Edits to a minibinder against a DUF4369 domain-containing protein

The target is a DUF4369 domain-containing protein, with this sequence: MEKQNVLTIGLLADEKPEVFFDLYNGQGTILYNHNIKEVLVIKDEDGGTVITTDSKKSNGKMFQYDSVRVDYPKTGDNIFSTLITAKYPPATESKLLNEYQSAVMGLLDKSRKKPYENFLKDRLAIREQIEADCETSNIPMEHE

Starting binder: SREKERRLRPLRGQLDGIVSQMQDLFNADAALSGSNVPPEERKARHEEIKAKQDALAARSHEIQAQMRAIRAE

Modelled complex:
């Protein structure tokens, strides 16, 4: 099993990161940088940085984002599959579905439907984000 | 051919090493944002990281050119 550190959450940068960052292996490996948002920070003169929601204490802005490594091909479907698998490994997805089905059948409390419903909502949002990013950068959704 | 594959395999290994190093540099640059490093030192480290990334990209292009030449034989 090769891959480690495929998905990294909550990175900070002074400048907006490139959405598709080339790793230069000649095989088309990239980082997909997503969920990019400006955050308020407190920077001290000695280099420390802390994220804040308090605009009165803030002395700067940075970009917070998530990053996932994606191997060839550079397509929306492959980026989606890679990100979903990293965030919700197949065993996790199967567990969520089984719990949902059990709750529907009355074998578990009805509140146990929620985790799978949240997964489906997140999956849809991720798909829509990738489609928009690919459209902006003229990246195809399917590999030819 | 098996001879071309024997020559290409170490070059592919070098490219795999470059991707690992490039990702490490990307992560190091991102980590500077949360560090206790003074602003002047942070800028210098960012420039050093960029220079290393540029060198890795150049090395990658050189390796890829070697691989293309082998395949064309």

All structures and outcomes here are computed predictions, not experimental measurements.

1. Which tag fits the V19E mutant's predicted binding against the starting design: better, worse or tie? Worse. Binder Val19, in the first helix, rests on target Leu23, Asn25 and Thr29. A charge may be costly on this partly nonpolar patch, but the mutant cannot be placed reliably. The start remains the working design.

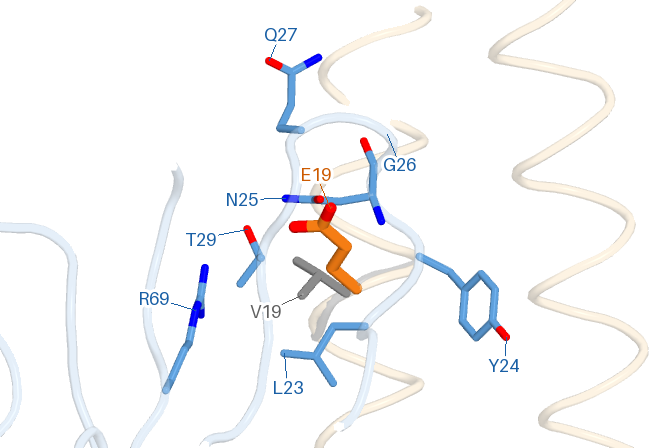
V19E laid onto the earlier pose near target Leu23, Asn25 and Thr29, with the old side chain gray, the new one orange and target residues blue. In every panel, a dashed line is a polar contact in that particular model; some don't hold up in repeat predictions, and the text doesn't count them.

2. Is predicted binding worse or better with F26M? Far worse. Binder Phe26, in the first helix, lies against target Phe21, Leu31 and Tyr65. The mutant's placement is uncertain, but flexible methionine probably fills this hydrophobic site less well than a flat ring.

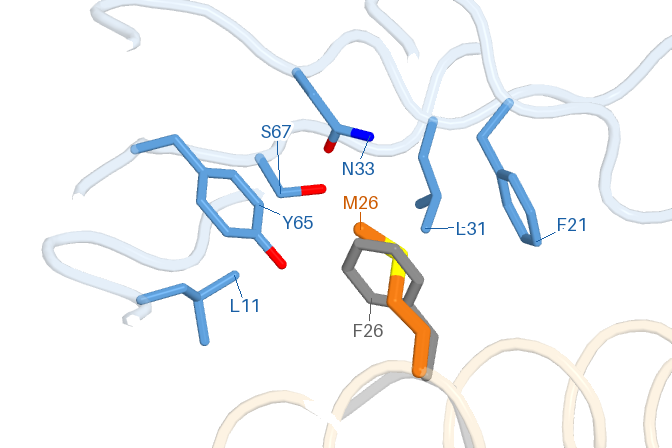
F26M beside target Phe21, Leu31 and Tyr65.

3. How does L15F/R42E/H61Y compare with the working design in expected affinity? It falls far short. Binder Leu15 contacts target Asn25, while on the second helix His61 grazes target Tyr24 and Arg42 sits near the like-charged target Lys43. Reversing that charge might seem helpful, but no dependable pose emerges, and the three effects cannot be separated.

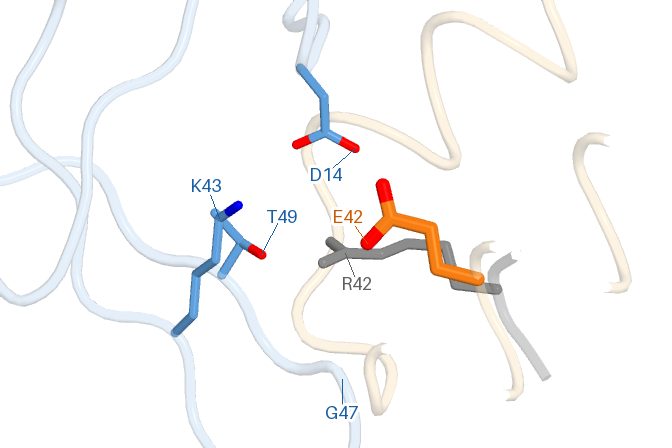
R42E laid onto the earlier pose near target Asp14 and Lys43.

4. Is S35L predicted to be better, worse or a tie? Worse, by a wide margin. Binder Ser35, in the loop between the helices, only brushes target Thr49, so lost contact hardly explains the drop. Bulky leucine may disturb the loop, though its position is unresolved.

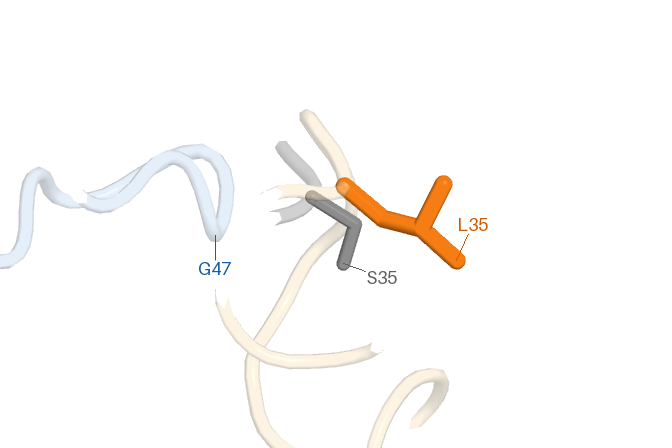
S35L near target Gly47.

5. Does V37N weaken or strengthen modelled binding? It weakens it greatly. Binder Val37, another loop residue, has no consistent partner on the target, and the more polar mutant cannot be positioned with confidence. The contacts leave this result unexplained.

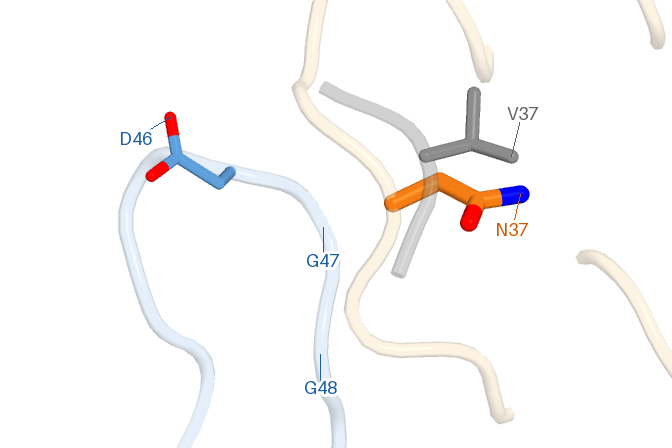
V37N laid onto the earlier pose near target Asp46, Gly47 and Gly48.

6. Where does F26W stand against the working design in predicted affinity? Far below it. Tryptophan keeps an aromatic ring at binder position 26, yet gives no trustworthy pose. It may be too large for the space among target Phe21, Leu31 and Tyr65.

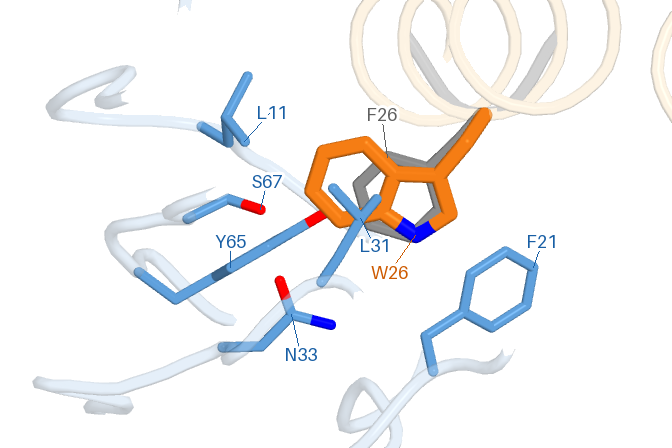
F26W laid onto the earlier pose among target Phe21, Leu31 and Tyr65.

7. Better, worse or tie: what is the prediction for L15Y/F26H/Q53R? Much worse. Binder Leu15 normally meets target Asn25, and Gln53 skims target Phe21. A smaller, polar histidine could undermine the hydrophobic packing of binder Phe26, but with three edits and an uncertain pose, none can be singled out.

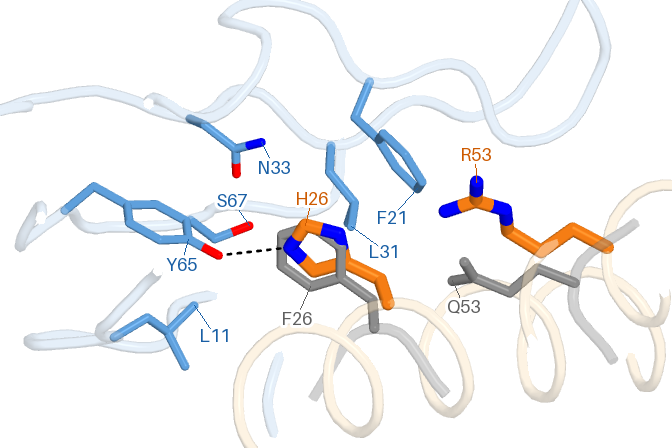
F26H/Q53R with target Phe21, Leu31 and Tyr65.

8. Is computed binding worse or better with A30I? Worse. Binder Ala30, in the first helix, lightly touches target Leu11, Leu12 and Tyr65. These neighbors suit a nonpolar group, but branched isoleucine may not fit, and there is no reliable pose to check.

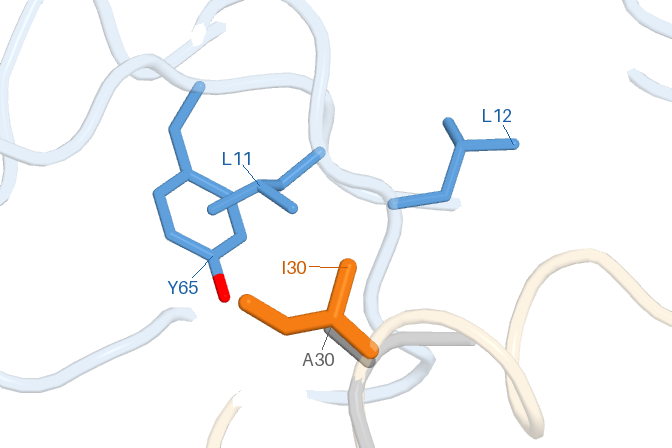
A30I laid onto the earlier pose near target Leu11, Leu12 and Tyr65.

9. How does the Q23L mutant's expected affinity compare with the working design's? It is far higher. Binder Gln23, in the first helix, contacts target Leu31, whereas leucine reaches both target Leu31 and target Leu23, probably matching that oily surface better than an amide. Binder Phe26 also gains contact with target Leu11, and binder His46 hydrogen-bonds to target Asp14. Q23L enters the working design.

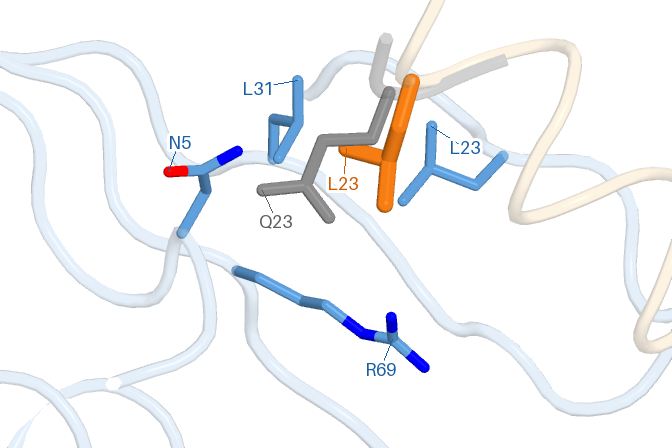
Q23L beside target Leu23 and Leu31.

10. Would you tag predicted binding with S35Y as better, worse or tied? Far worse. This binder loop residue trades a faint contact with target Thr49 for one with target Gly47, and binder His46 loses its hydrogen bond to target Asp14. As with leucine, bulk here seems to unsettle the fit.

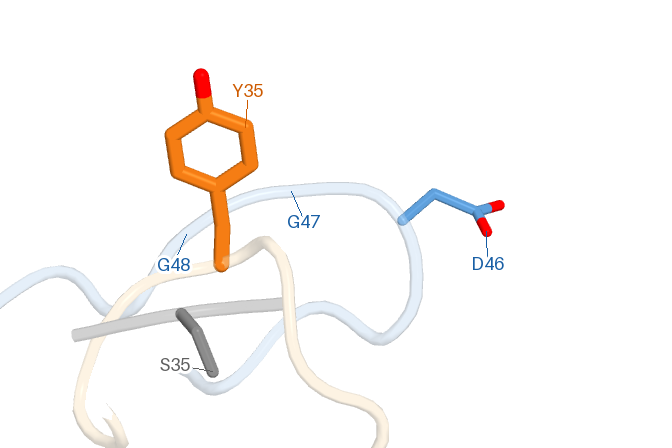
S35Y near target Asp46, Gly47 and Gly48, with the old binder laid onto the new pose.

11. Does modelled binding get worse or better with R42K? Better. In the working design, binder Arg42 forms a salt bridge with target Asp14. Lysine keeps the bridge and also packs against that aspartate, which may explain the gain, although target Lys43 remains close. R42K is carried forward.

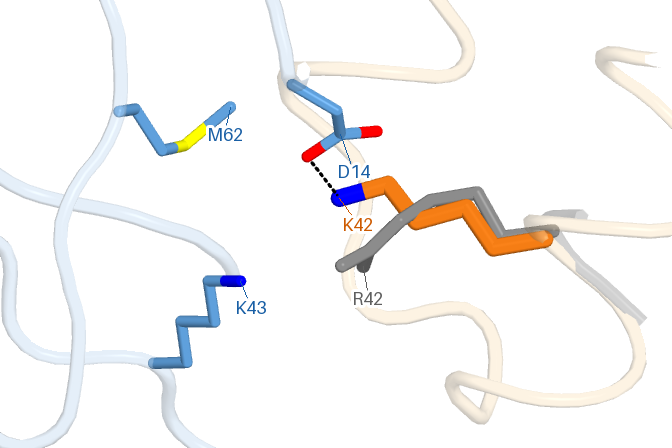
R42K beside target Asp14 and Lys43.

12. How does F26Y measure up to the working design in predicted affinity? It falls short. The binder's new tyrosine retains contact with target Phe21, Leu31 and Tyr65 and hydrogen-bonds to target Asn33 and Tyr65, but loses target Leu11. The new bonds may not repay the lost packing and the cost of taking a hydroxyl out of water.

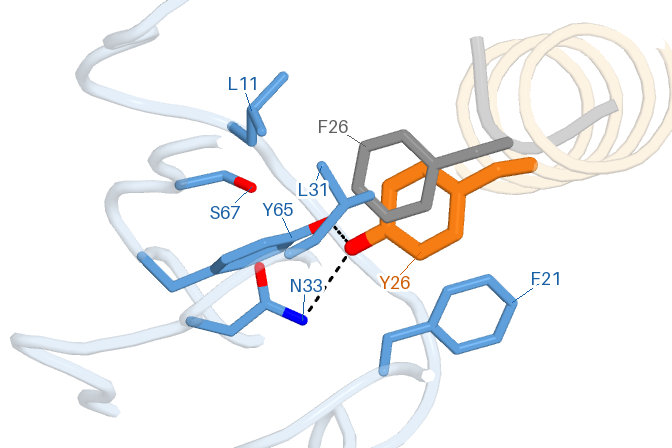
F26Y with target Leu11, Asn33 and Tyr65.

13. Is the prediction for K42G better, worse or a tie? Far worse. Glycine removes the binder side chain that pairs with target Asp14, and no convincing pose remains. Losing the salt bridge is a likely cause, and glycine may also loosen the second helix.

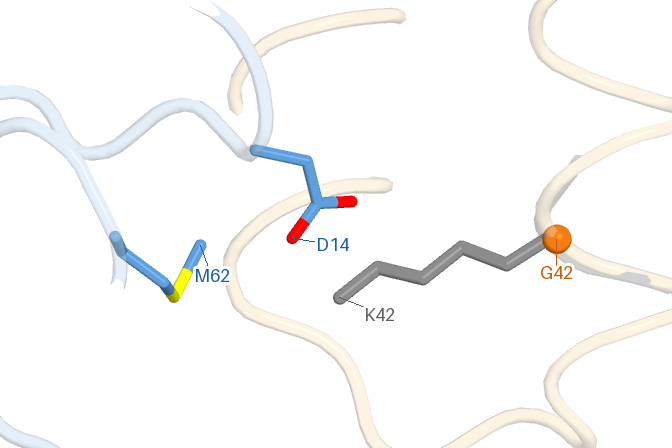
K42G near target Asp14 and Met62.

14. Is expected binding worse or better with L15A/N36L/K42A? Much worse. The edits shorten binder Leu15 beside target Asn25, remove binder Lys42's charge beside target Asp14, and replace binder Asn36, which hydrogen-bonds to the backbone of target Glu45. Any of these could matter, and the mutant's placement is unclear.

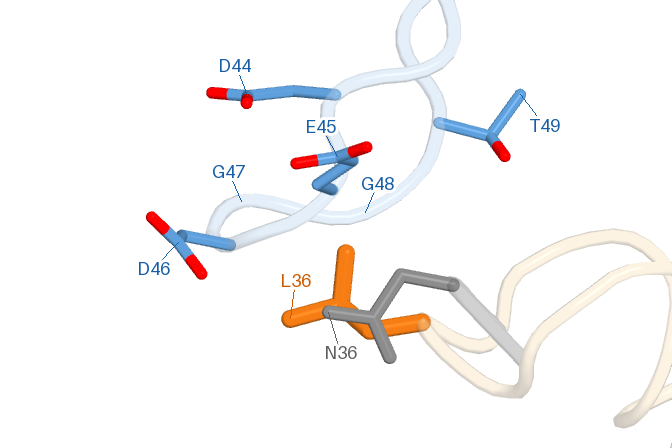
N36L laid onto the earlier pose near target Asp44, Glu45 and Asp46.

15. How does V19E compare in predicted affinity when made on the present working design? It outperforms that design and is kept. Like valine, binder Glu19 touches target Leu23 and Asn25, but it adds a hydrogen bond to the latter and salt bridges to target Lys3 and Arg69. Binder Ile18 gains contact with target Tyr24, while binder Leu23 loses target Leu23. The same edit hurt in mutant 1, so Q23L, R42K or both may seat the binder where glutamate can reach its partners.

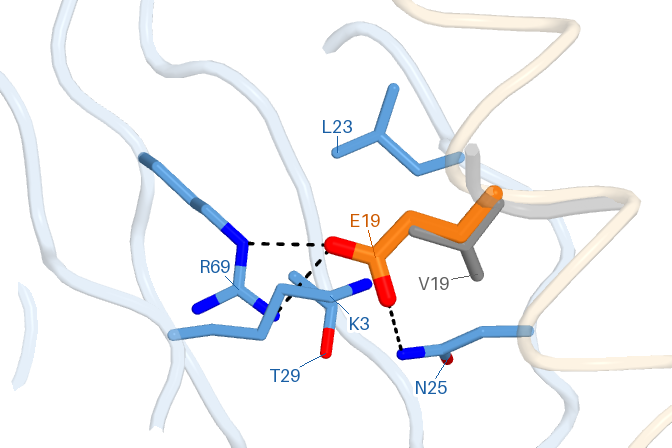
V19E with target Lys3, Asn25 and Arg69.

16. Which describes computed binding with G34A: better, worse or tie? Roughly a tie, so the working design stands. Binder residue 34, at the end of the first helix, hydrogen-bonds to target Thr49 through its backbone, with or without the methyl group. Binder Asn36 gains contact with target Gly48, while binder Ser33 loses a hydrogen bond to the backbone of target Asp14, and these changes may cancel.

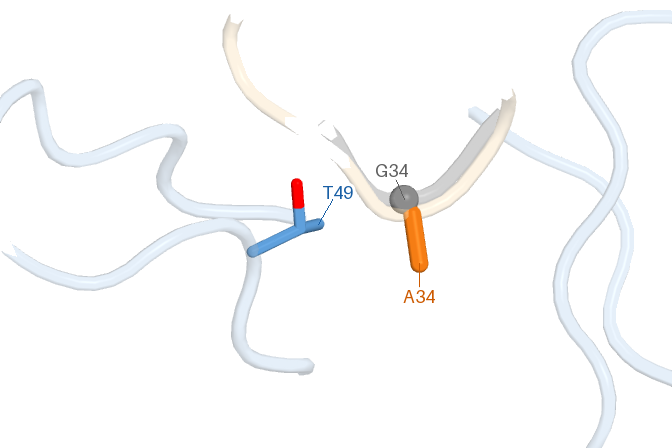
G34A beside target Thr49.

17. Is predicted binding worse or better with N27F/G34A/K42R? Better, and all three edits are kept. Binder Asn27 has no stable partner on the target, whereas Phe27 lays its ring against target Thr8 and Leu11. Binder Ala34 keeps the bond to target Thr49, and Arg42 keeps the bridge to target Asp14 without lysine's packing. Binder Leu23 regains target Leu23, and binder Ser33 adds hydrogen bonds to target Asp14 and Lys43, while binder Phe26 and Gln53 lose target Leu11 and Phe21, respectively. Broader hydrophobic coverage may help, but no single edit can take the credit.

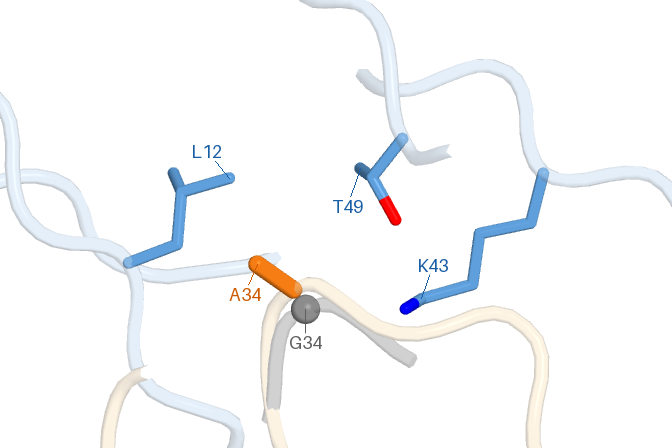
G34A with target Leu12, Lys43 and Thr49.

18. How does I18L compare with the working design in expected affinity? It matches closely and is not adopted. Binder Ile18, in the first helix, leans on target Tyr24, while the differently branched leucine makes no lasting contact. That contact apparently contributes little.

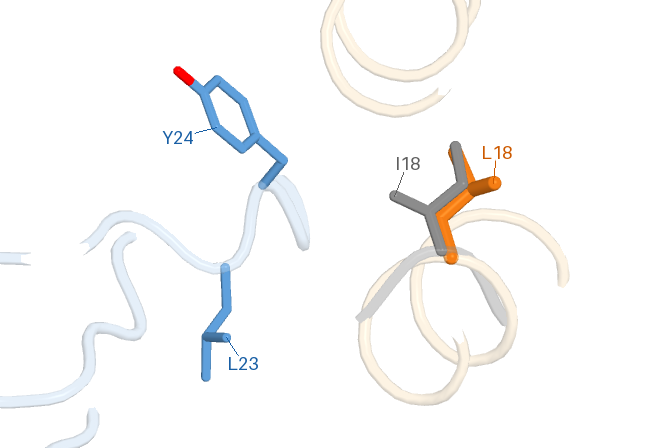
I18L near target Leu23 and Tyr24.

The best design overall is mutant 17, predicted to bind far better than the start. It carries V19E/Q23L/N27F/G34A, with position 42 back to arginine.

Final binder: SREKERRLRPLRGQLDGIESQMLDLFFADAALSASNVPPEERKARHEEIKAKQDALAARSHEIQAQMRAIRAE

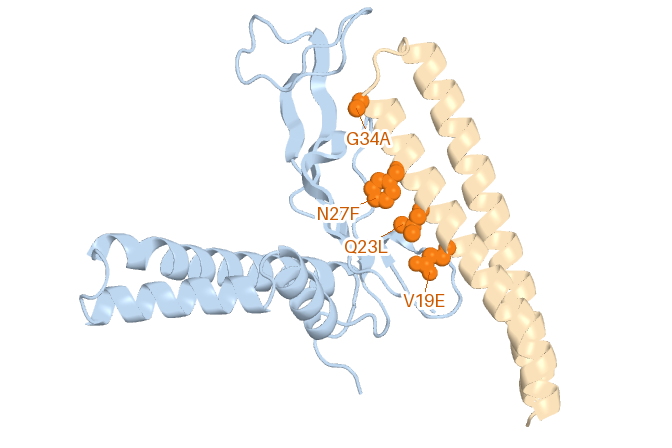
The final complex, with the target pale blue, the binder pale orange and the side chains changed by V19E/Q23L/N27F/G34A as orange spheres.

For this target, the predictions favor a hydrophobic face on the binder's first helix. Binder Met22 and Leu23 cover target Leu23 and its neighbors, binder Phe26 sits among target Phe21, Leu31 and Tyr65, and binder Phe27, tested only in combination, extends to target Thr8 and Leu11. At position 26, phenylalanine is preferred to methionine, tryptophan and tyrosine.

Around that face, they favor polar groups with partners. Binder position 42 suits lysine or arginine facing target Asp14, which binder Ser33 and His46 also engage. Binder position 19 suits glutamate facing target Asn25 and Arg69, though that benefit appears only after Q23L and R42K. The predictions argue against large side chains at binder positions 30 and 35, asparagine at 37 and glycine at 42.